# Shaping a nanobody against an ArsR family regulator

The surface this nanobody covers combines two helical stretches with a strand and its neighboring loops, offering exposed backbone, small hydrophobic patches and polar side chains. It belongs to an ArsR family transcriptional regulator from Anoxynatronum.

Target sequence: MPHNSDNTTMIQLQQAADLLKAMGHPVRLCILKRLTDRGVTNVQQLQHCLSVPQSTVSQHLAVLRNAGIIQGQRQGLEIHYQIIHPQVPALIHQLQLSMNDDSSP

Starting nanobody: QVQLVESGGGLVQVGGSLRLSCVVSGSISKLDLMGWYRQAPGKRREMVADIYDNGITYYAGSVKGRFTISRDNAKKTSYLQMNNVKPEDTGVYYCRLIVKEVYWGQGTQVTVSS

A model of the two together, with the target as the first chain:
């Protein structure tokens, strides 16, 4: 029978593991790095950085949204995405990812 | 209801200094990640600096060494000290708060003139 502190610790470990699983893909890390750098972006702006079809970008955005990492908000005909998980920007910063030329609209 | 209000923007000469403030108000008991972003005309919004409640900070490369982010948790306020400002620092500066939801202020204009 676990102690109260043991139960709380296991919940924290499970949440951390789920977060890392949701982040653990090159496409999703690129999305998160772009969002960390820009604060908010849409699918078209993400596509150039990733060199993948928009349908692939959308699939990965869904994984991140379902994990509670990002939020989409409709603005006109576009959906704009933002990171809502406070720990994710710190994790991305610590990975020290370098991305060339982010001036493409 | 949570509100973020930026202040301290305005006109500053190249090489000068300016200090921005962001006050969080409303029914929120915990602050986690506070940050500053900026948007120049015709450009995308970009990160400037982030600060966690434990004091850990991150900076965009373009401002590292020139800008300093800090916070006063008792006042629910973050500050952005801008030193040695350059023309490319011109833009609308927004504060942002993340606590499982994201909140943005309305922005404060910083204009750098020669």
């Amino acid at each position: 029978m676990p102690h109260n502190s043991d139960n709380t610790t296991m919940i924290q470990l499970q949440q951390a593991a789920d977060l890392l699983k949701a982040m653990g893909h090159p496409v999703r890390l690129c999305i998160l790095k772009r969002l960390t750098d820009r604060g908010v972006t849409n699918v078209q702006q993400l596509q150039h950085c990733l060199s993948v079809p928009q349908s692939t970008v959308s699939q990965h955005l869904a994984v991140l949204r379902n994990a509670g990492i990002i939020q989409g908000q409709r603005q006109g005909l576009e959906i704009h995405y933002q990171i809502i998980h406070p720990q994710v920007p710190a994790l991305i910063h610590q990975l020290q990812l370098s991305m060339n030329d982010d001036s493409s609209p | 209801q949570v509100q973020l209000v930026e202040s301290g923007g305005g006109l500053v000469q190249v090489g000068g200094s300016l200090r921005l403030s962001c006050v969080v108000s409303g029914s929120i008991s915990k602050l986690d990640l506070m940050g500053w972003y900026r948007q120049a005309p015709g450009k995308r919004r970009e990160m400037v600096a982030d600060i966690y409640d434990n004091g850990i900070t991150y900076y965009a490369g373009s401002v590292k060494g020139r800008f300093t982010i800090s916070r006063d948790n008792a006042k629910k306020t973050s500050y952005l000290q801008m030193n040695n400002v350059k023309p490319e620092d011109t833009g609308v500066y927004y504060c942002r708060l993340i606590v499982k939801e994201v909140y943005w202020g309305q922005g404060t204009q910083v204009t750098v003139s020669s």

None of these binders has been made or tested, and every structure and binding effect is a prediction. Numbering runs sequentially along each chain, not by an antibody scheme.

At the start, the binder's framework lies against target residues T36 to G39. CDR1 meets the target's P86 and P89, CDR2 reaches A90, H93 and Q94, and CDR3 runs past Q82 and I84. Each round makes replacements in the best design so far, called the reference.

## Round 1: K100I

Here K100I sharply lowers predicted binding. The CDR3 lysine only grazes the target's I84 and P86, yet with isoleucine the model cannot place the binder reliably. Such light contacts don't explain the drop, though a branched side chain may constrain the loop.

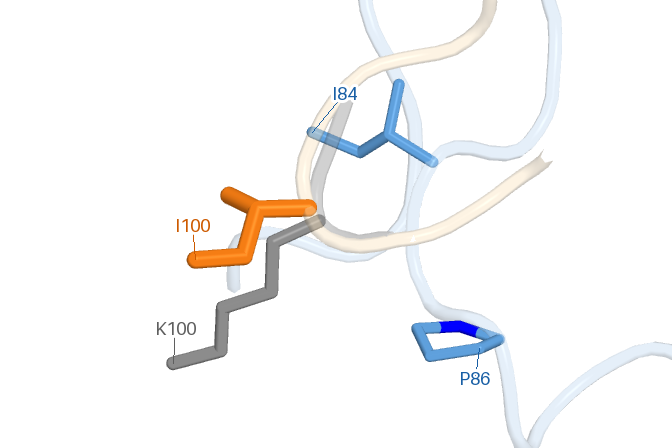
K100I near the target's I84 and P86, with the old side chain gray, the new one orange and target residues blue. Only one of the repeated predictions is pictured each time, with dashes for its possible hydrogen bonds; the discussion ignores those that don't recur across predictions.

## Round 2: L33F and Y58I

When it comes to L33F with Y58I, predicted binding gets much worse. In the reference, CDR1's L33 rests on the target's P89, while CDR2's Y58 lies against A90 and H93 and hydrogen-bonds to Q94. Isoleucine cannot make that bond, but either replacement could be why no dependable binding position emerges.

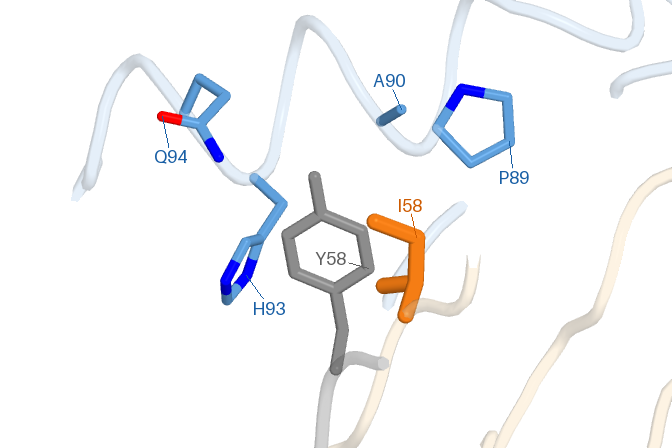
Y58I beside the target's P89, A90, H93 and Q94.

## Round 3: Y52R and Y58R

If the binder takes on Y52R and Y58R, its engagement with the target will likely be severely impaired. Y52 in CDR2 covers the target's P86 and A90 and hydrogen-bonds to their backbone. Flexible, charged arginines are probably poor substitutes for two flat rings, and the modelled arrangement becomes uncertain.

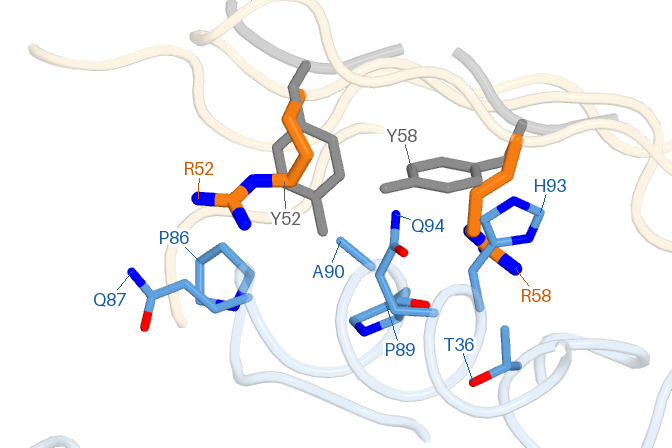
Y52R and Y58R near target residues including P86, A90, H93 and Q94.

## Round 4: D50F and Y58P

In the presence of D50F and Y58P, modelled binding appears greatly diminished, with no trustworthy placement. Phenylalanine cannot reproduce the hydrogen bond from CDR2's D50 to the target's H93, and proline lacks Y58's aromatic ring and hydroxyl. Their separate costs are unknown.

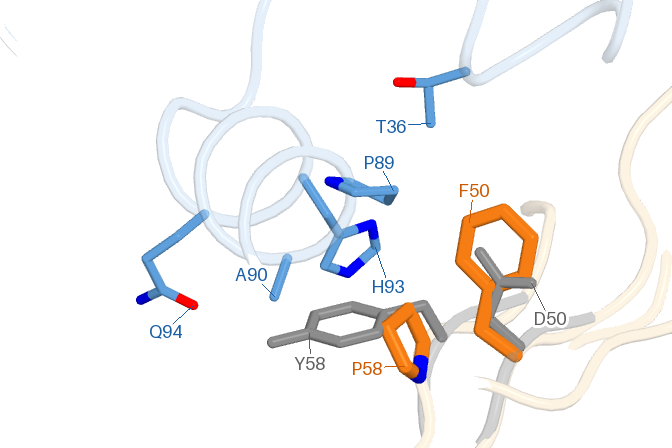
D50F and Y58P near the target's A90, H93 and Q94.

## Round 5: E101L

Predicted affinity following E101L decreases relative to the reference. The CDR3 glutamate merely brushes the target's I84. Leucine might seem a natural partner for that hydrophobic residue, but the variant yields no convincing complex. The starting design remains the reference.

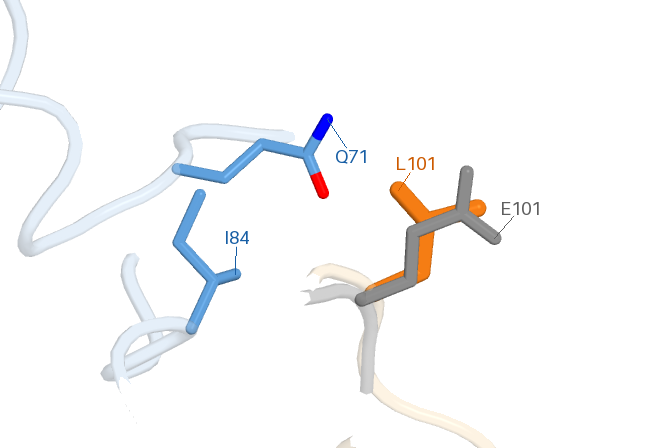
E101L near the target's Q71 and I84.

## Round 6: E101N

Here E101N raises predicted binding. Asparagine lightly touches the target's Q71 as well as I84, and the binder's I98 gains contact with the target's I83. Leucine also removed the charge, so the benefit may lie in being short and polar as well as neutral. E101N is carried forward.

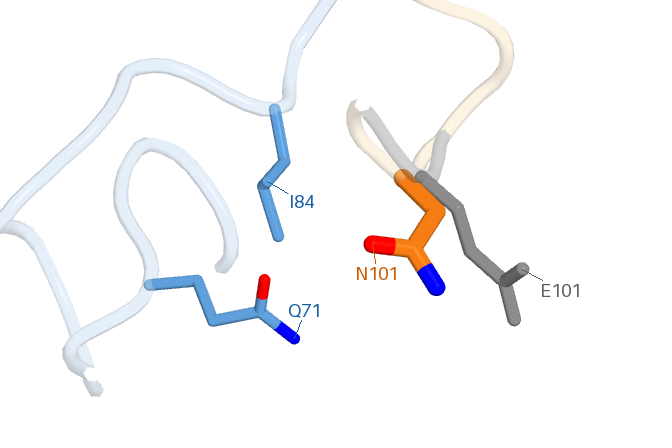
E101N near the target's Q71 and I84.

## Round 7: K100G

Now, with K100G, predicted binding gets better. In the current reference, K100 forms a backbone-to-backbone hydrogen bond with the target's I84. Glycine only skims that residue, and the binder's I98 loses its contact with I83. The contacts don't explain the gain, though glycine may let CDR3 bend more comfortably. K100G joins the reference.

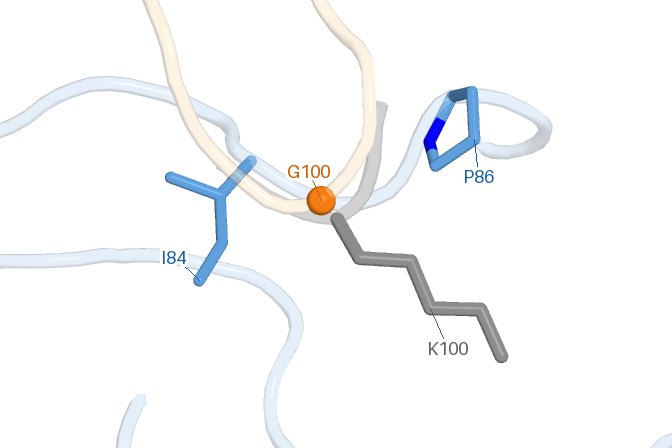
K100G beside the target's I84 and P86.

## Round 8: V102I

If the binder takes on V102I, its engagement will likely be preserved. Both side chains sit against the target's Q82 and I84, and the binder's I98 regains I83. Extra bulk at this CDR3 position brings no clear advantage, so the reference keeps valine.

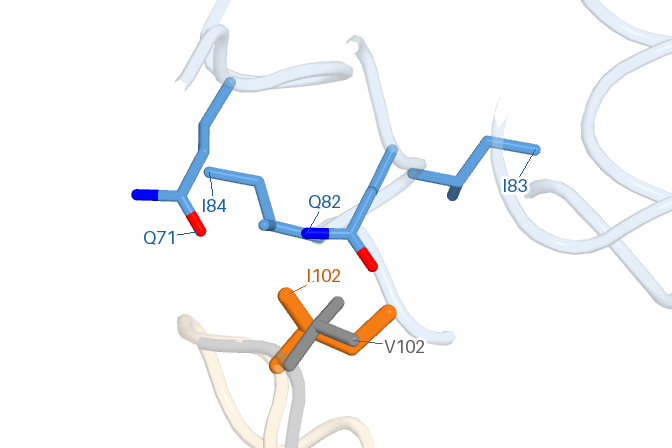
V102I beside the target's Q71, Q82, I83 and I84.

## Round 9: Y58E

In the presence of Y58E, predicted binding appears much diminished, and the binder's position becomes unreliable. This time Y58 changes alone. Glutamate could in principle hydrogen-bond to the target's Q94, but offers no ring to lay against A90 and H93, suggesting that polarity is not enough. Tyrosine stays.

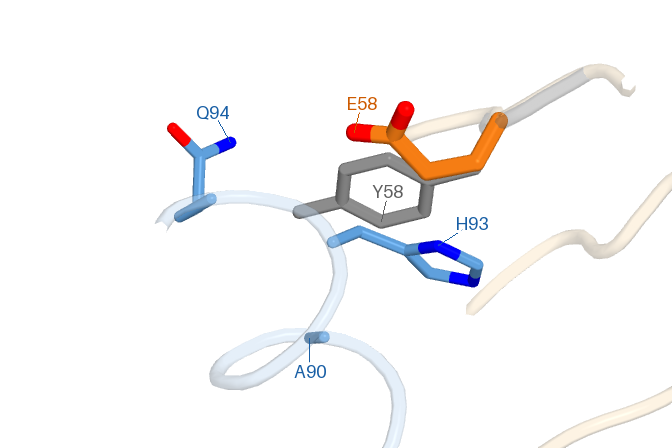
Y58E, with the variant overlaid on the earlier design's pose, near the target's A90, H93 and Q94.

## Round 10: V99T and V102A

Computed affinity following V99T and V102A increases. In CDR3, V99 has no steady target contact, whereas threonine grazes I84. Alanine keeps V102's contact with the target's Q82 but gives up I84. Elsewhere, the binder's I98 meets I83, and its R44 meets Q45 and P105. A smaller, more polar loop may fit better, and both replacements are kept.

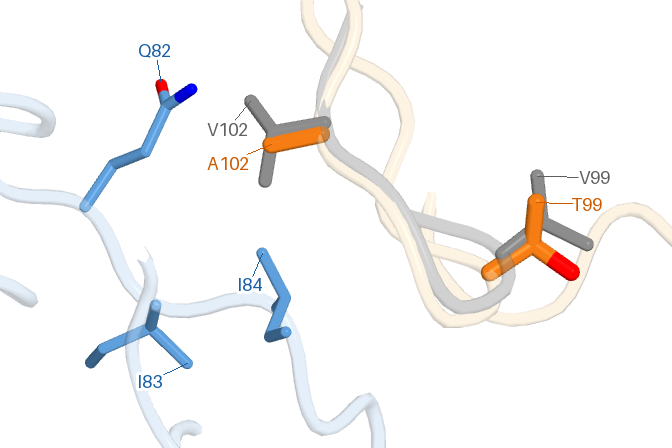
V99T and V102A along the target's Q82, I83 and I84.

## Round 11: T99V and G100K

Here T99V and G100K, which restore two starting residues, lower predicted binding. Valine loses the light touch on the target's I84. G100 now makes a backbone hydrogen bond to I84 in the reference, and lysine trades it for a glancing contact. Either change could contribute, and neither is kept.

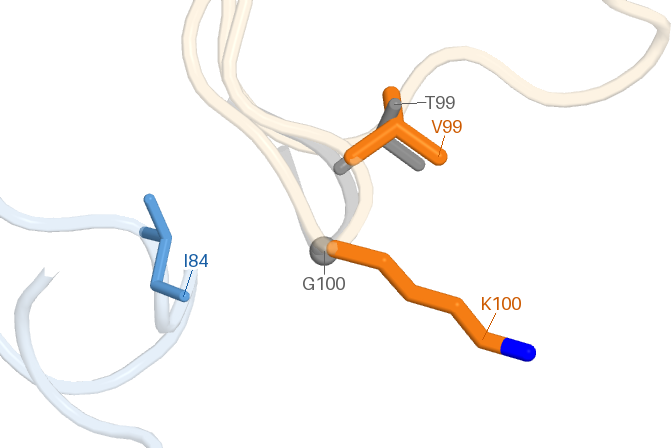
T99V and G100K near the target's I84.

## Round 12: D32P, L33Y and M34L

When it comes to D32P, L33Y and M34L in CDR1, predicted binding gets better. Proline keeps position 32 against the target's P86, while tyrosine extends position 33 from P89 alone to both prolines. Position 34 has no steady target contact either way. The binder's R96 gains contact with G39, including a hydrogen bond to its backbone, and Y58 settles against Q94, although Y52 lets go of P86 and R44 of Q45.

Aromatic rings often stack well on prolines, and P32 may stiffen the loop, but no single replacement can take the credit. All three enter the reference.

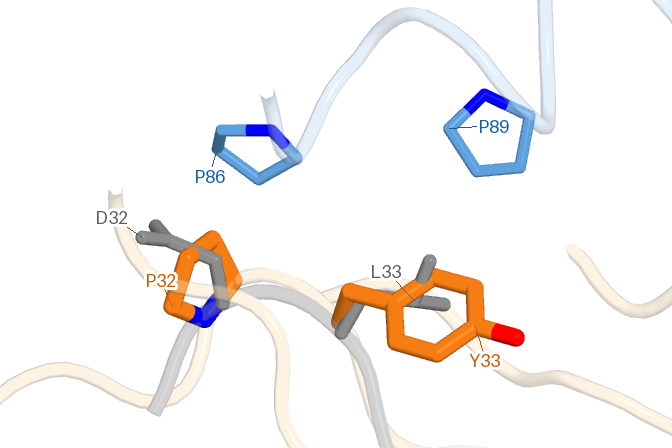
D32P and L33Y beside the target's P86 and P89.

## Round 13: Y58H and N101L

If the binder takes on Y58H and N101L, its engagement will likely be impaired. The smaller histidine keeps the target's H93 but loses A90 and Q94, hydrogen bond included. Leucine still brushes I84 but no longer Q71. Both losses plausibly matter, even though the binder's Y52 and R44 recover contacts. The reference stands.

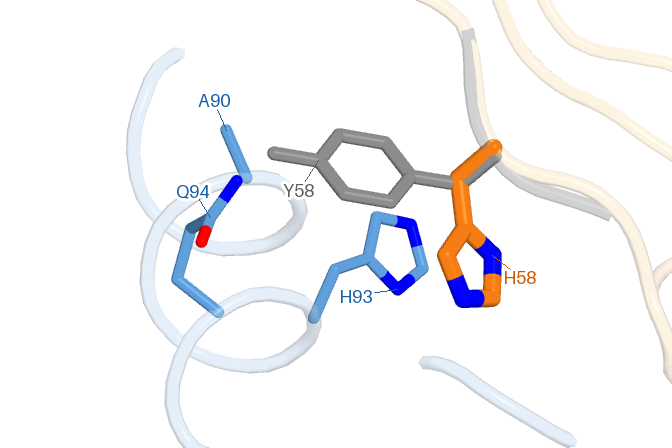
Y58H beside the target's A90, H93 and Q94.

## Round 14: D50G

In the presence of D50G, modelled binding appears diminished. Glycine removes the hydrogen bond to the target's H93, while the binder's Y33 slips off P86 and Y58 fits less closely against Q94. Added contacts from its R44 and Y52 don't compensate. D50 may help hold this region in register, and it stays.

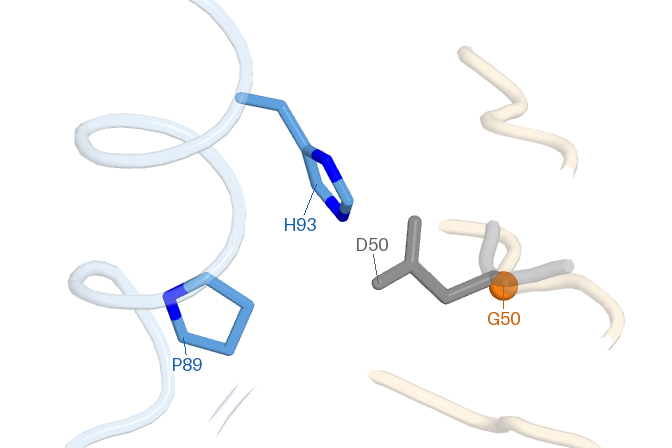
D50G near the target's P89 and H93.

## Round 15: G100I

Predicted affinity following G100I decreases. The backbone hydrogen bond to the target's I84 gives way to a faint contact. As in round 1, isoleucine suits this position poorly, perhaps because it restricts the shape of CDR3. Glycine is retained.

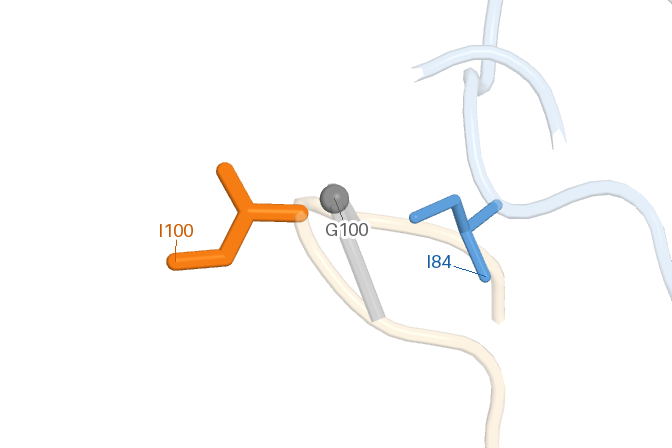
G100I beside the target's I84.

## Round 16: P32L and G100L

Here P32L and G100L sharply lower predicted binding. L32 still rests on the target's P86, but L100 loses the bond to I84 and makes no steady contact. The binder's M47 also leaves H93, and Y58 loosens against Q94. This fits a preference for glycine at 100, though losing the rigid proline may add to the cost.

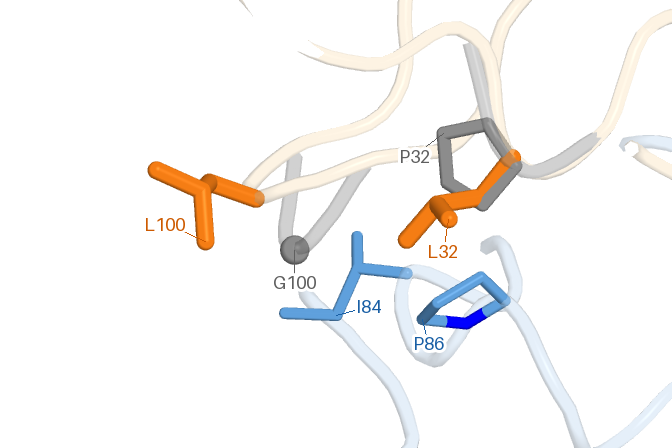
P32L and G100L near the target's I84 and P86.

## What this target wants from a binder

The best design is the one from round 12, carrying D32P, L33Y, M34L, V99T, K100G, E101N and V102A. It is predicted to bind far better than the start, with a confidently modelled interface.

Final sequence: QVQLVESGGGLVQVGGSLRLSCVVSGSISKLPYLGWYRQAPGKRREMVADIYDNGITYYAGSVKGRFTISRDNAKKTSYLQMNNVKPEDTGVYYCRLITGNAYWGQGTQVTVSS

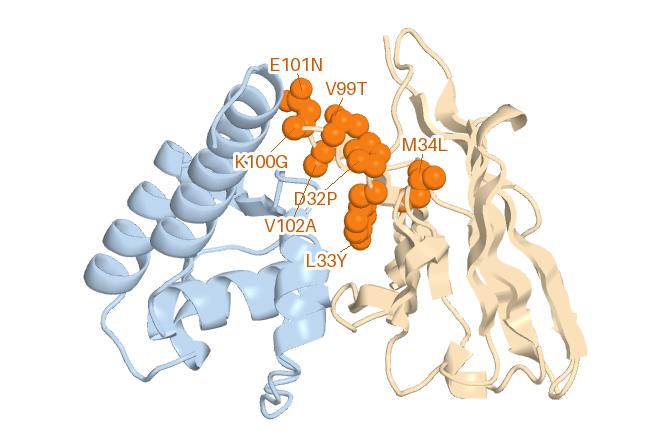
The final complex, with the target pale blue, the binder pale orange and side chains that differ from the start as orange spheres.

Along the target's helix, the predictions favor tyrosine at binder position 58, spanning A90, H93 and Q94, and aspartate at 50, bonding to H93. Y52 covers the target's P89 and A90, while the binder's P32 and Y33 cover P86, with Y33 also reaching P89. Support for these last three comes only from combined replacements.

Beside the target's I84, the predictions favor a compact CDR3: glycine at 100, whose backbone bonds to I84, and a short, neutral, polar residue at 101, with T99 and A102 favored as a pair. Several binder residues carry the interface without ever being varied. R96 and I98 grip the strand and loop from Q82 to P86, and the framework's Y37, R44, M47 and W104 hold the T36 to G39 stretch.

The predictions argue against giving up Y58 or D50, or placing large hydrophobic side chains at binder positions 100 and 101, however inviting the target's I84 looks.